Substitutions in a nanobody directed at a bacterial histidine kinase

The target was a bacterial histidine kinase, possibly a single domain of it: MQDVAEISLEELLQSAVMDIYHPAQQANIDVRLQLNAHDVIRTGQPLLLSLLVRNLLDNAIRYSPQGSVVDVTLHARSFTVRDNALV

The starting binder was a nanobody of 118 residues: QVQLVEYGGGSVQAGGYLRLSCVASGSTSGIGVRGWYRQAPGKERELVASITRSGTTYYADSVKGRFTISRDNAKNTVYLQMNSLKPEDTAVYYCAAIASGPISSMYWGQGTQVTVSS

Predicted structure:
């Protein structure tokens, strides 16, 4: 059972982007992080949320064409991961 | 604009220790997560350790229990204490940072060589 804790979404997203940097470079994917909110705290399980975010990024990198941009955007109550490779 | 400079690399015998530091300069107020990567000859660059602004750490399995990352936010400096060094730790070590802002960017230092001889 994973512990429940207060989680900074800014820090979680920054850590996830740092973790995915190498795979993204190998796939020629530009991952960008836009922080439109700061100090966004959410109660939850840190390891579970980190795994969710990593899976979203892995999928975006795996299924995006080379040269694509993946935007990760933090809002006050949510975050989005968007592939901008579509015509 | 953020610049990162690594210090403290060098040569050491197996079982020895080194302490790396990475000083950030420029527009540093938005720097969030800091980390260390390494790249051995013929291998891919790998994340070794990272630390958030609040102090939460991550370590690769290959270095857990031997390496410790820490940061001094007042000095804009991140440290990597490397103990019980093995020849397999031989690599160029790069510090990295993600800055907070409207659009965040990954920043890299130039790298510092660490050589561990048996």
């Amino acid at each position: 059972m994973q512990d429940v804790a207060e989680i900074s979404l800014e820090e979680l997203l920054q850590s996830a982007v740092m973790d995915i940097y190498h795979p993204a470079q190998q796939a020629n994917i530009d991952v960008r992080l836009q922080l439109n909110a700061h100090d966004v705290i959410r109660t939850g399980q840190p390891l579970l949320l980190s795994l969710l975010v990593r899976n979203l990024l892995d999928n975006a990198i795996r299924y995006s064409p080379q040269g694509s941009v993946v935007d990760v955007t933090l809002h006050a109550r949510s975050f989005t991961v968007r592939d901008n490779a579509l015509v | 604009q953020v610049q990162l400079v690594e210090y403290g690399g060098g040569s050491v015998q197996a079982g020895g220790y080194l302490r790396l530091s990475c000083v950030a300069s420029g527009s540093t107020s938005g720097i969030g997560v800091r980390g260390w990567y390494r790249q051995a000859p013929g291998k891919e660059r790998e994340l070794v350790a990272s630390i958030t602004r609040s102090g939460t750490t991550y370590y690769a399995d290959s270095v857990k229990g031997r390496f410790t990352i820490s940061r001094d936010n007042a000095k804009n400096t991140v440290y990597l204490q490397m103990n019980s060094l093995k020849p397999e730790d031989t690599a160029v070590y790069y510090c990295a940072a993600i800055a907070s802002g409207p659009i965040s960017s990954m920043y890299w230092g130039q790298g510092t060589q660490v050589t561990v001889s048996s």

The site combined a helical face, from target E10 to Q26, with a strand at L33 to L35 and the adjoining loop. The binder's CDR1 and CDR2 loops met target E11, Q14 and S15, while CDR3 reached across M18 to the strand. Framework residues lay against target M18, Y21 and H22. Numbering is sequential along each chain, with no antibody scheme. All structures and effects came from computational prediction, and none was confirmed by experiment.

Each round was compared with the incumbent, the best design up to then. In round 1, S50Y+M106E was predicted to impair engagement with the target. Binder S50 had only grazed target M18, whereas M106 had rested against M18 and Y21. No reliable pose emerged, but a charged glutamate plausibly suited that hydrophobic patch poorly.

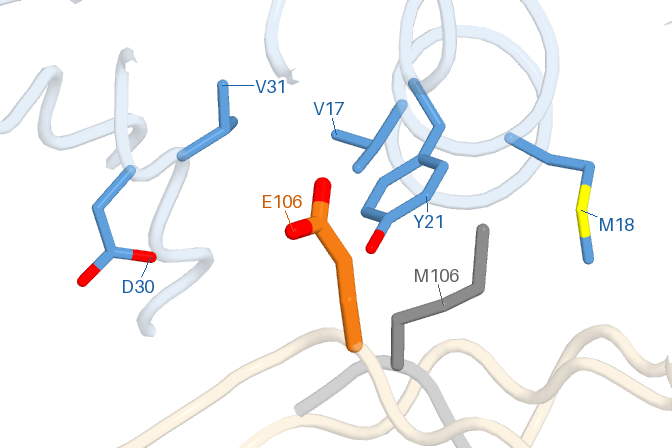
M106E is shown near target V17, M18 and Y21, with the old side chain gray, the new one orange and target residues blue. Only one of the repeated predictions is pictured each time, with dashes for its possible hydrogen bonds; the discussion ignores those that don't recur across predictions.

In round 2, the V33M+G101N variant was predicted to bind less favorably than the incumbent. V33 in CDR1 had lain against target Q14, S15 and M18, and G101 in CDR3 had shared a backbone hydrogen bond with target L35. Both side chains grew, but the model could not place the variant confidently, leaving the cause open.

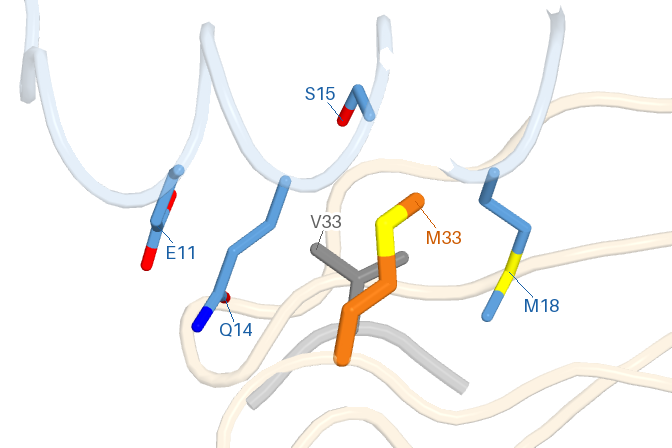
V33M is shown with target E11, Q14, S15 and M18.

In round 3, G35S+I98F was predicted to be detrimental to binding. Binder G35 had sat at the edge of target M18, and I98 against Q14, V17 and M18. An aromatic ring may have been too bulky there, although no dependable pose was available to check.

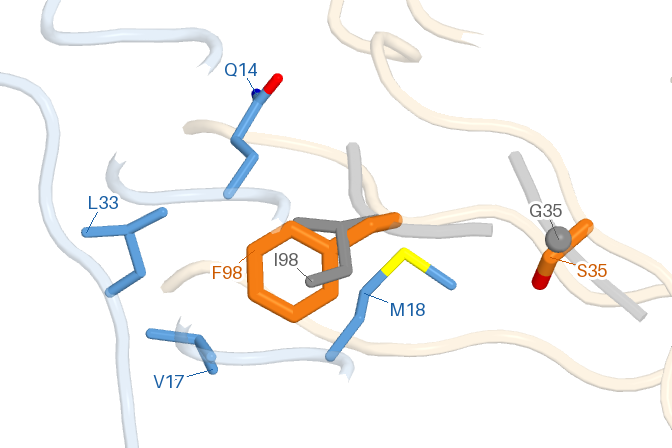
I98F and G35S are shown with target Q14, V17, M18 and L33.

In round 4, G32W+V33S made the modelled binding worse. In CDR1, a large indole replaced a glycine that had skimmed target Q14, and serine removed valine's nonpolar surface beside M18. The new contacts could not be established.

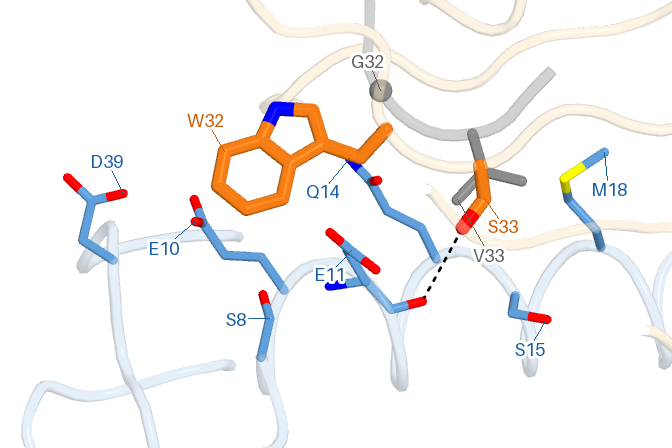
V33S and G32W are shown with target E11, Q14, S15 and M18.

Carrying V33H+A97V in round 5, the binder was expected to attach less firmly. Both substitutions added volume near target M18, which A97 had only brushed. Crowding was possible, but the pose was uncertain.

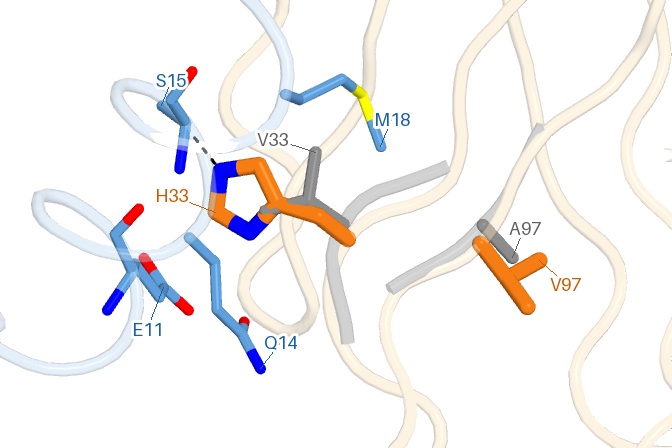
V33H and A97V are shown with target E11, Q14, S15 and M18.

In round 6, V33N+R53K was predicted to enhance engagement, and this variant became the incumbent. N33 kept the backbone hydrogen bond to target Q14 and added hydrogen bonds to S15 and the backbone of E11. Its small amide, both donor and acceptor, seemed well suited to this polar part of the helix. Binder N33, Y37 and L47 no longer pressed against target M18, while S50 now did. K53, like the arginine before it, hardly reached target E11, so the contacts pointed to N33 without isolating it.

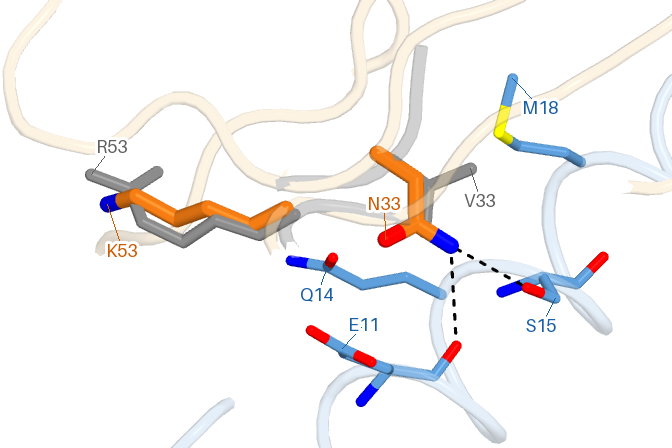
V33N and R53K are shown with target E11, Q14, S15 and M18.

In round 7, the R34T+G35Y variant was computed to bind far less favorably than the incumbent. Both original CDR1 residues had made only glancing contact with target M18. No trustworthy pose resulted, though there may have been no room for tyrosine where glycine had been.

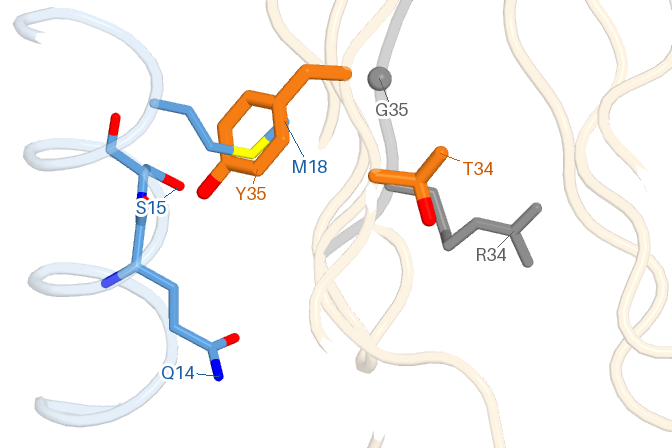
G35Y and R34T are shown near target Q14, S15 and M18, with the variant laid onto the earlier design's pose.

In round 8, I98L+M106F was predicted to be highly beneficial, and both substitutions were carried forward. L98 kept target Q14 and M18 but gave up V17, while F106 took up V17 in addition to M18 and Y21. A broad, rigid ring probably covered this hydrophobic patch better than flexible methionine, although the pair shared the credit. The framework also gained contacts, with binder E44 meeting target Q26, R45 meeting Y21, and L47 returning to M18.

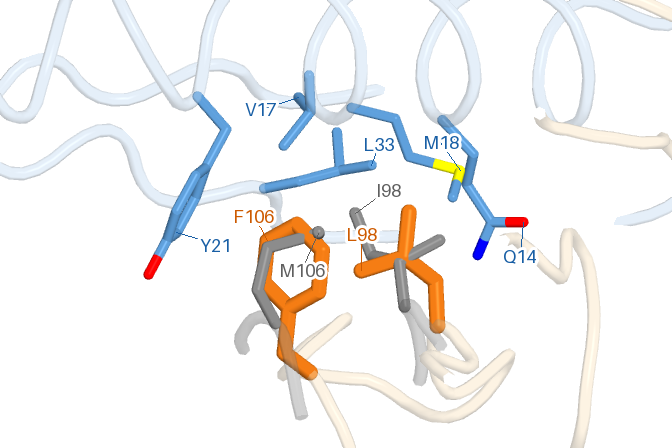
I98L and M106F are shown with target Q14, V17, M18 and Y21.

In round 9, Y58N+P102R improved the computed binding and gave a new incumbent. In CDR2, Y58 had scarcely met target D19, whereas N58 formed a hydrogen bond with it. In CDR3, R102 retained the backbone hydrogen bond that P102 by then made with target L35, and added a bond to N36. Each new side chain thus offered a donor to a polar group at the rim. Binder L47 also gained contact with target D19, and I103 with Q34.

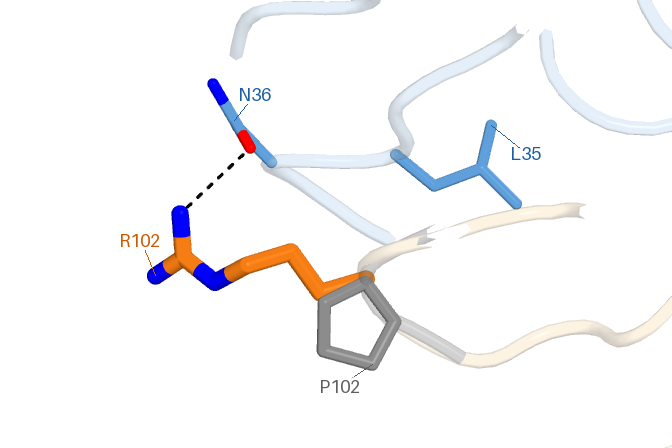
P102R is shown with target L35 and N36.

Carrying G32S+K53Y in round 10, the binder was predicted to attach much less firmly. G32 and K53 had been marginal to target Q14 and E11, respectively, and the variant had no convincing pose. The contacts did not explain the loss, though glycine may have permitted a CDR1 shape that serine disfavored.

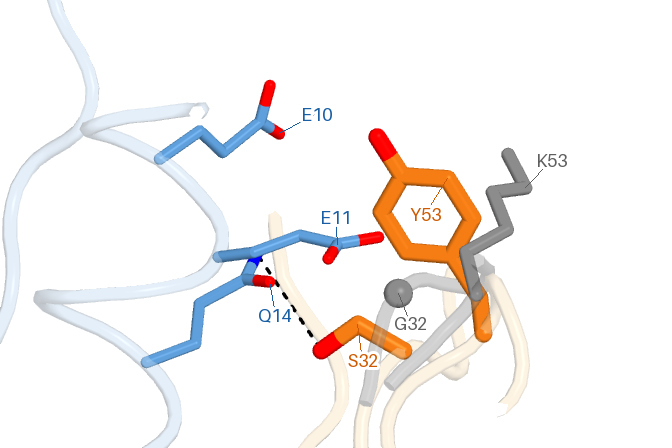
G32S and K53Y are shown with target E10, E11 and Q14.

In round 11, L98G+R102Q severely impaired the modelled engagement. Glycine removed the leucine contact with target M18 and only brushed Q14. Q102 lost the hydrogen bonds to target L35 and N36, lying loosely near L33 and Q34. Binder A99 and S104 also lost their bonds to target Q14, and I103 left Q34, suggesting that CDR3 had loosened from both helix and strand.

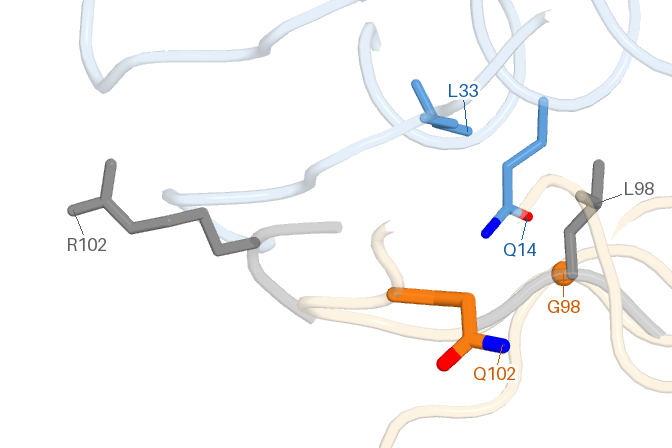
R102Q and L98G are shown with target Q14 and L33, with the old binder laid onto the new pose.

In round 12, the G32S+A99T variant was predicted to bind far less favorably and could not be positioned with confidence. The backbone of binder A99 had hydrogen bonded to target Q14. Branched threonine might have disturbed that geometry, but the serine in CDR1 could equally have been responsible.

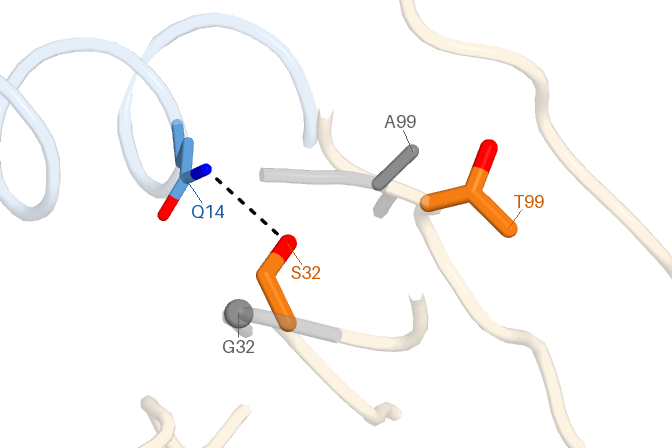
A99T and G32S are shown with target Q14.

In round 13, K53H+G101V was predicted to be roughly neutral, and the incumbent stayed. Binder position 53 remained peripheral to target E11, as did position 101 to L35 and H38, which probably explained the tolerance. Binder Y37 regained contact with target M18 without evident benefit.

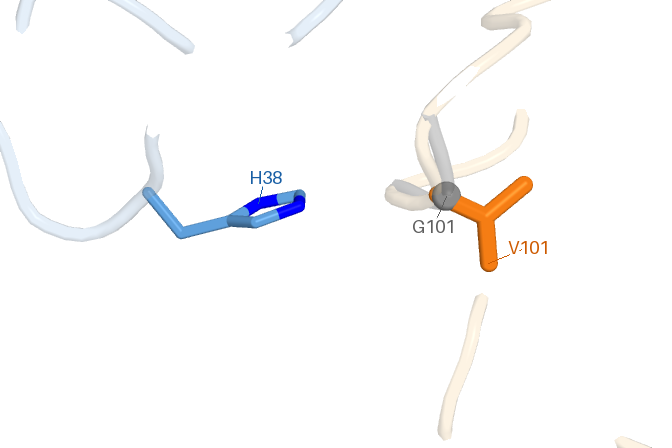
G101V is shown with target H38.

In round 14, G32S+F106M made the predicted binding much worse. Methionine kept target M18 and Y21 but lost V17. S32 still only skimmed target Q14, yet neighboring N33 lost its hydrogen bonds to E11 and Q14. Binder R45 traded contact with target Y21 for a bond to H22, and S100 gained one to Q14. The result fitted a preference for phenylalanine, but every G32S variant had fared badly, so the reversion could not be blamed alone.

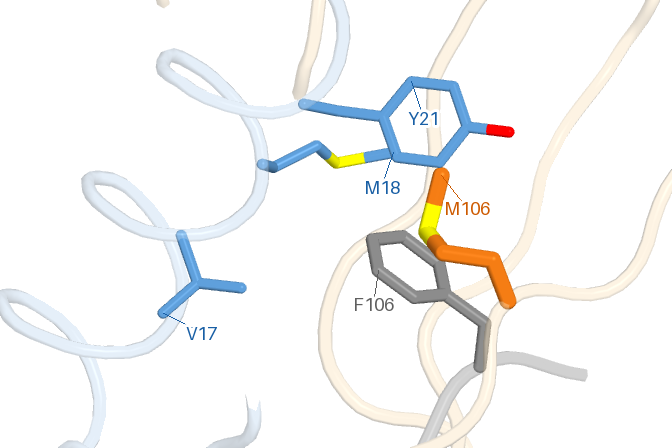
F106M is shown with target V17, M18 and Y21.

Carrying N33T+S100T in round 15, the binder was expected to attach far less firmly. T33 engaged target Q14 and M18 but lacked asparagine's bonds to E11 and S15. T100 lay against target L35 and gave up serine's bonds to E10 and H38. Binder R45, L47 and S50 also lost contacts on the helix, while Y37 gained one and S104 added a bond to target L33. The branched threonines apparently could not reproduce the original polar network.

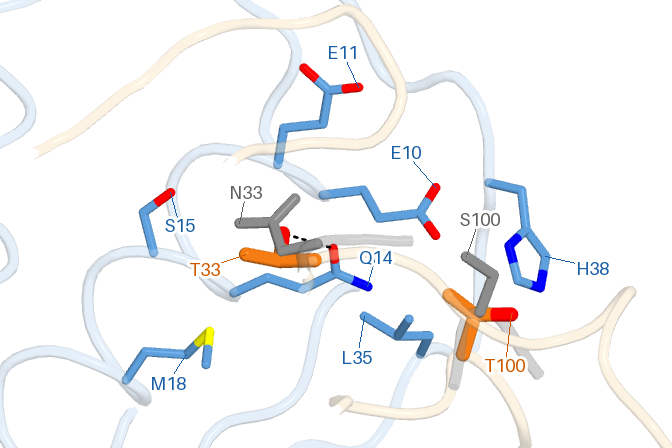
N33T and S100T are shown with target E10, E11, Q14, S15, M18, L35 and H38.

In round 16, L98M+S104L was predicted to be strongly detrimental. M98 kept target Q14 and M18 and added V17. S104, however, had bridged helix and strand, bonding to target Q14, pairing with the L33 backbone and touching L35, whereas L104 held no stable contact. Binder A99 and S100 also lost bonds to target Q14 and E10, although N33 reached M18. Losing the small bridging serine seemed the likelier cause.

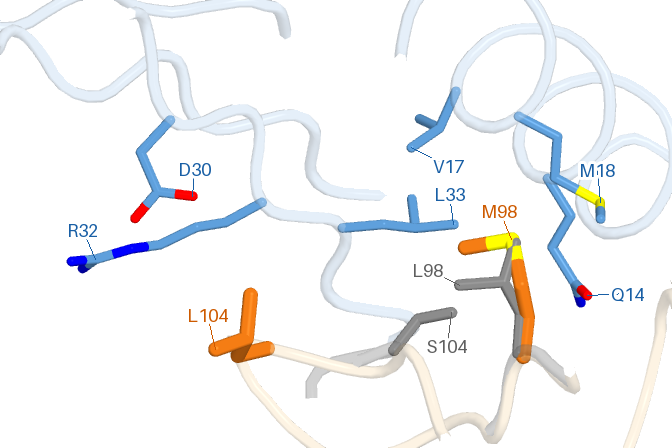
S104L and L98M are shown with target Q14, V17, M18 and L33, with the old binder laid onto the new pose.

The best design was therefore the incumbent from round 9, carrying V33N+R53K+Y58N+I98L+P102R+M106F. It was predicted to bind far better than the starting nanobody, with a confidently modelled interface: QVQLVEYGGGSVQAGGYLRLSCVASGSTSGIGNRGWYRQAPGKERELVASITKSGTTNYADSVKGRFTISRDNAKNTVYLQMNSLKPEDTAVYYCAALASGRISSFYWGQGTQVTVSS

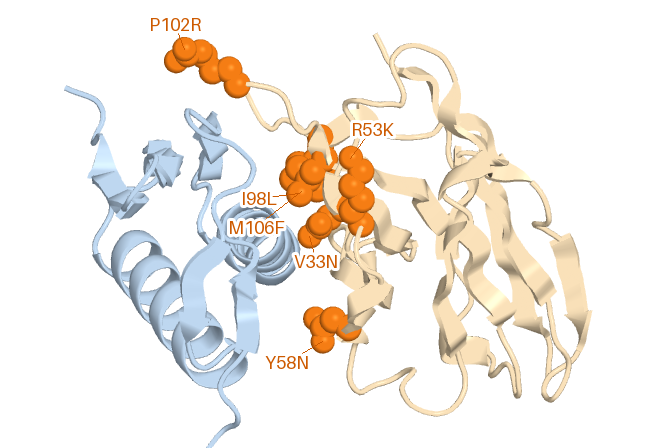
The final complex is shown with the target pale blue, the binder pale orange and side chains differing from the start as orange spheres.

For this target, the predictions favored hydrophobic cover over V17, M18 and Y21, supplied by leucine at binder position 98 and phenylalanine at 106, with framework Y37, L47 and W108 alongside. Around that core they favored well-placed polar side chains: binder N33 for target E11 and S15, T52 and S54 for E11, N58 for D19, S100 for E10, and R102 for N36. CDR3 did best with its backbone paired to target L33 and L35 and a small serine at 104. Binder positions 53 and 101 tolerated histidine and valine together.

Because substitutions came in pairs, the cautions remained inferences. The predictions argued against replacing the binder's glycines at 32 and 35, adding charge at 106, placing glycine or a ring at 98, and trading the polar residues at 33, 100 and 104 for branched or hydrophobic ones.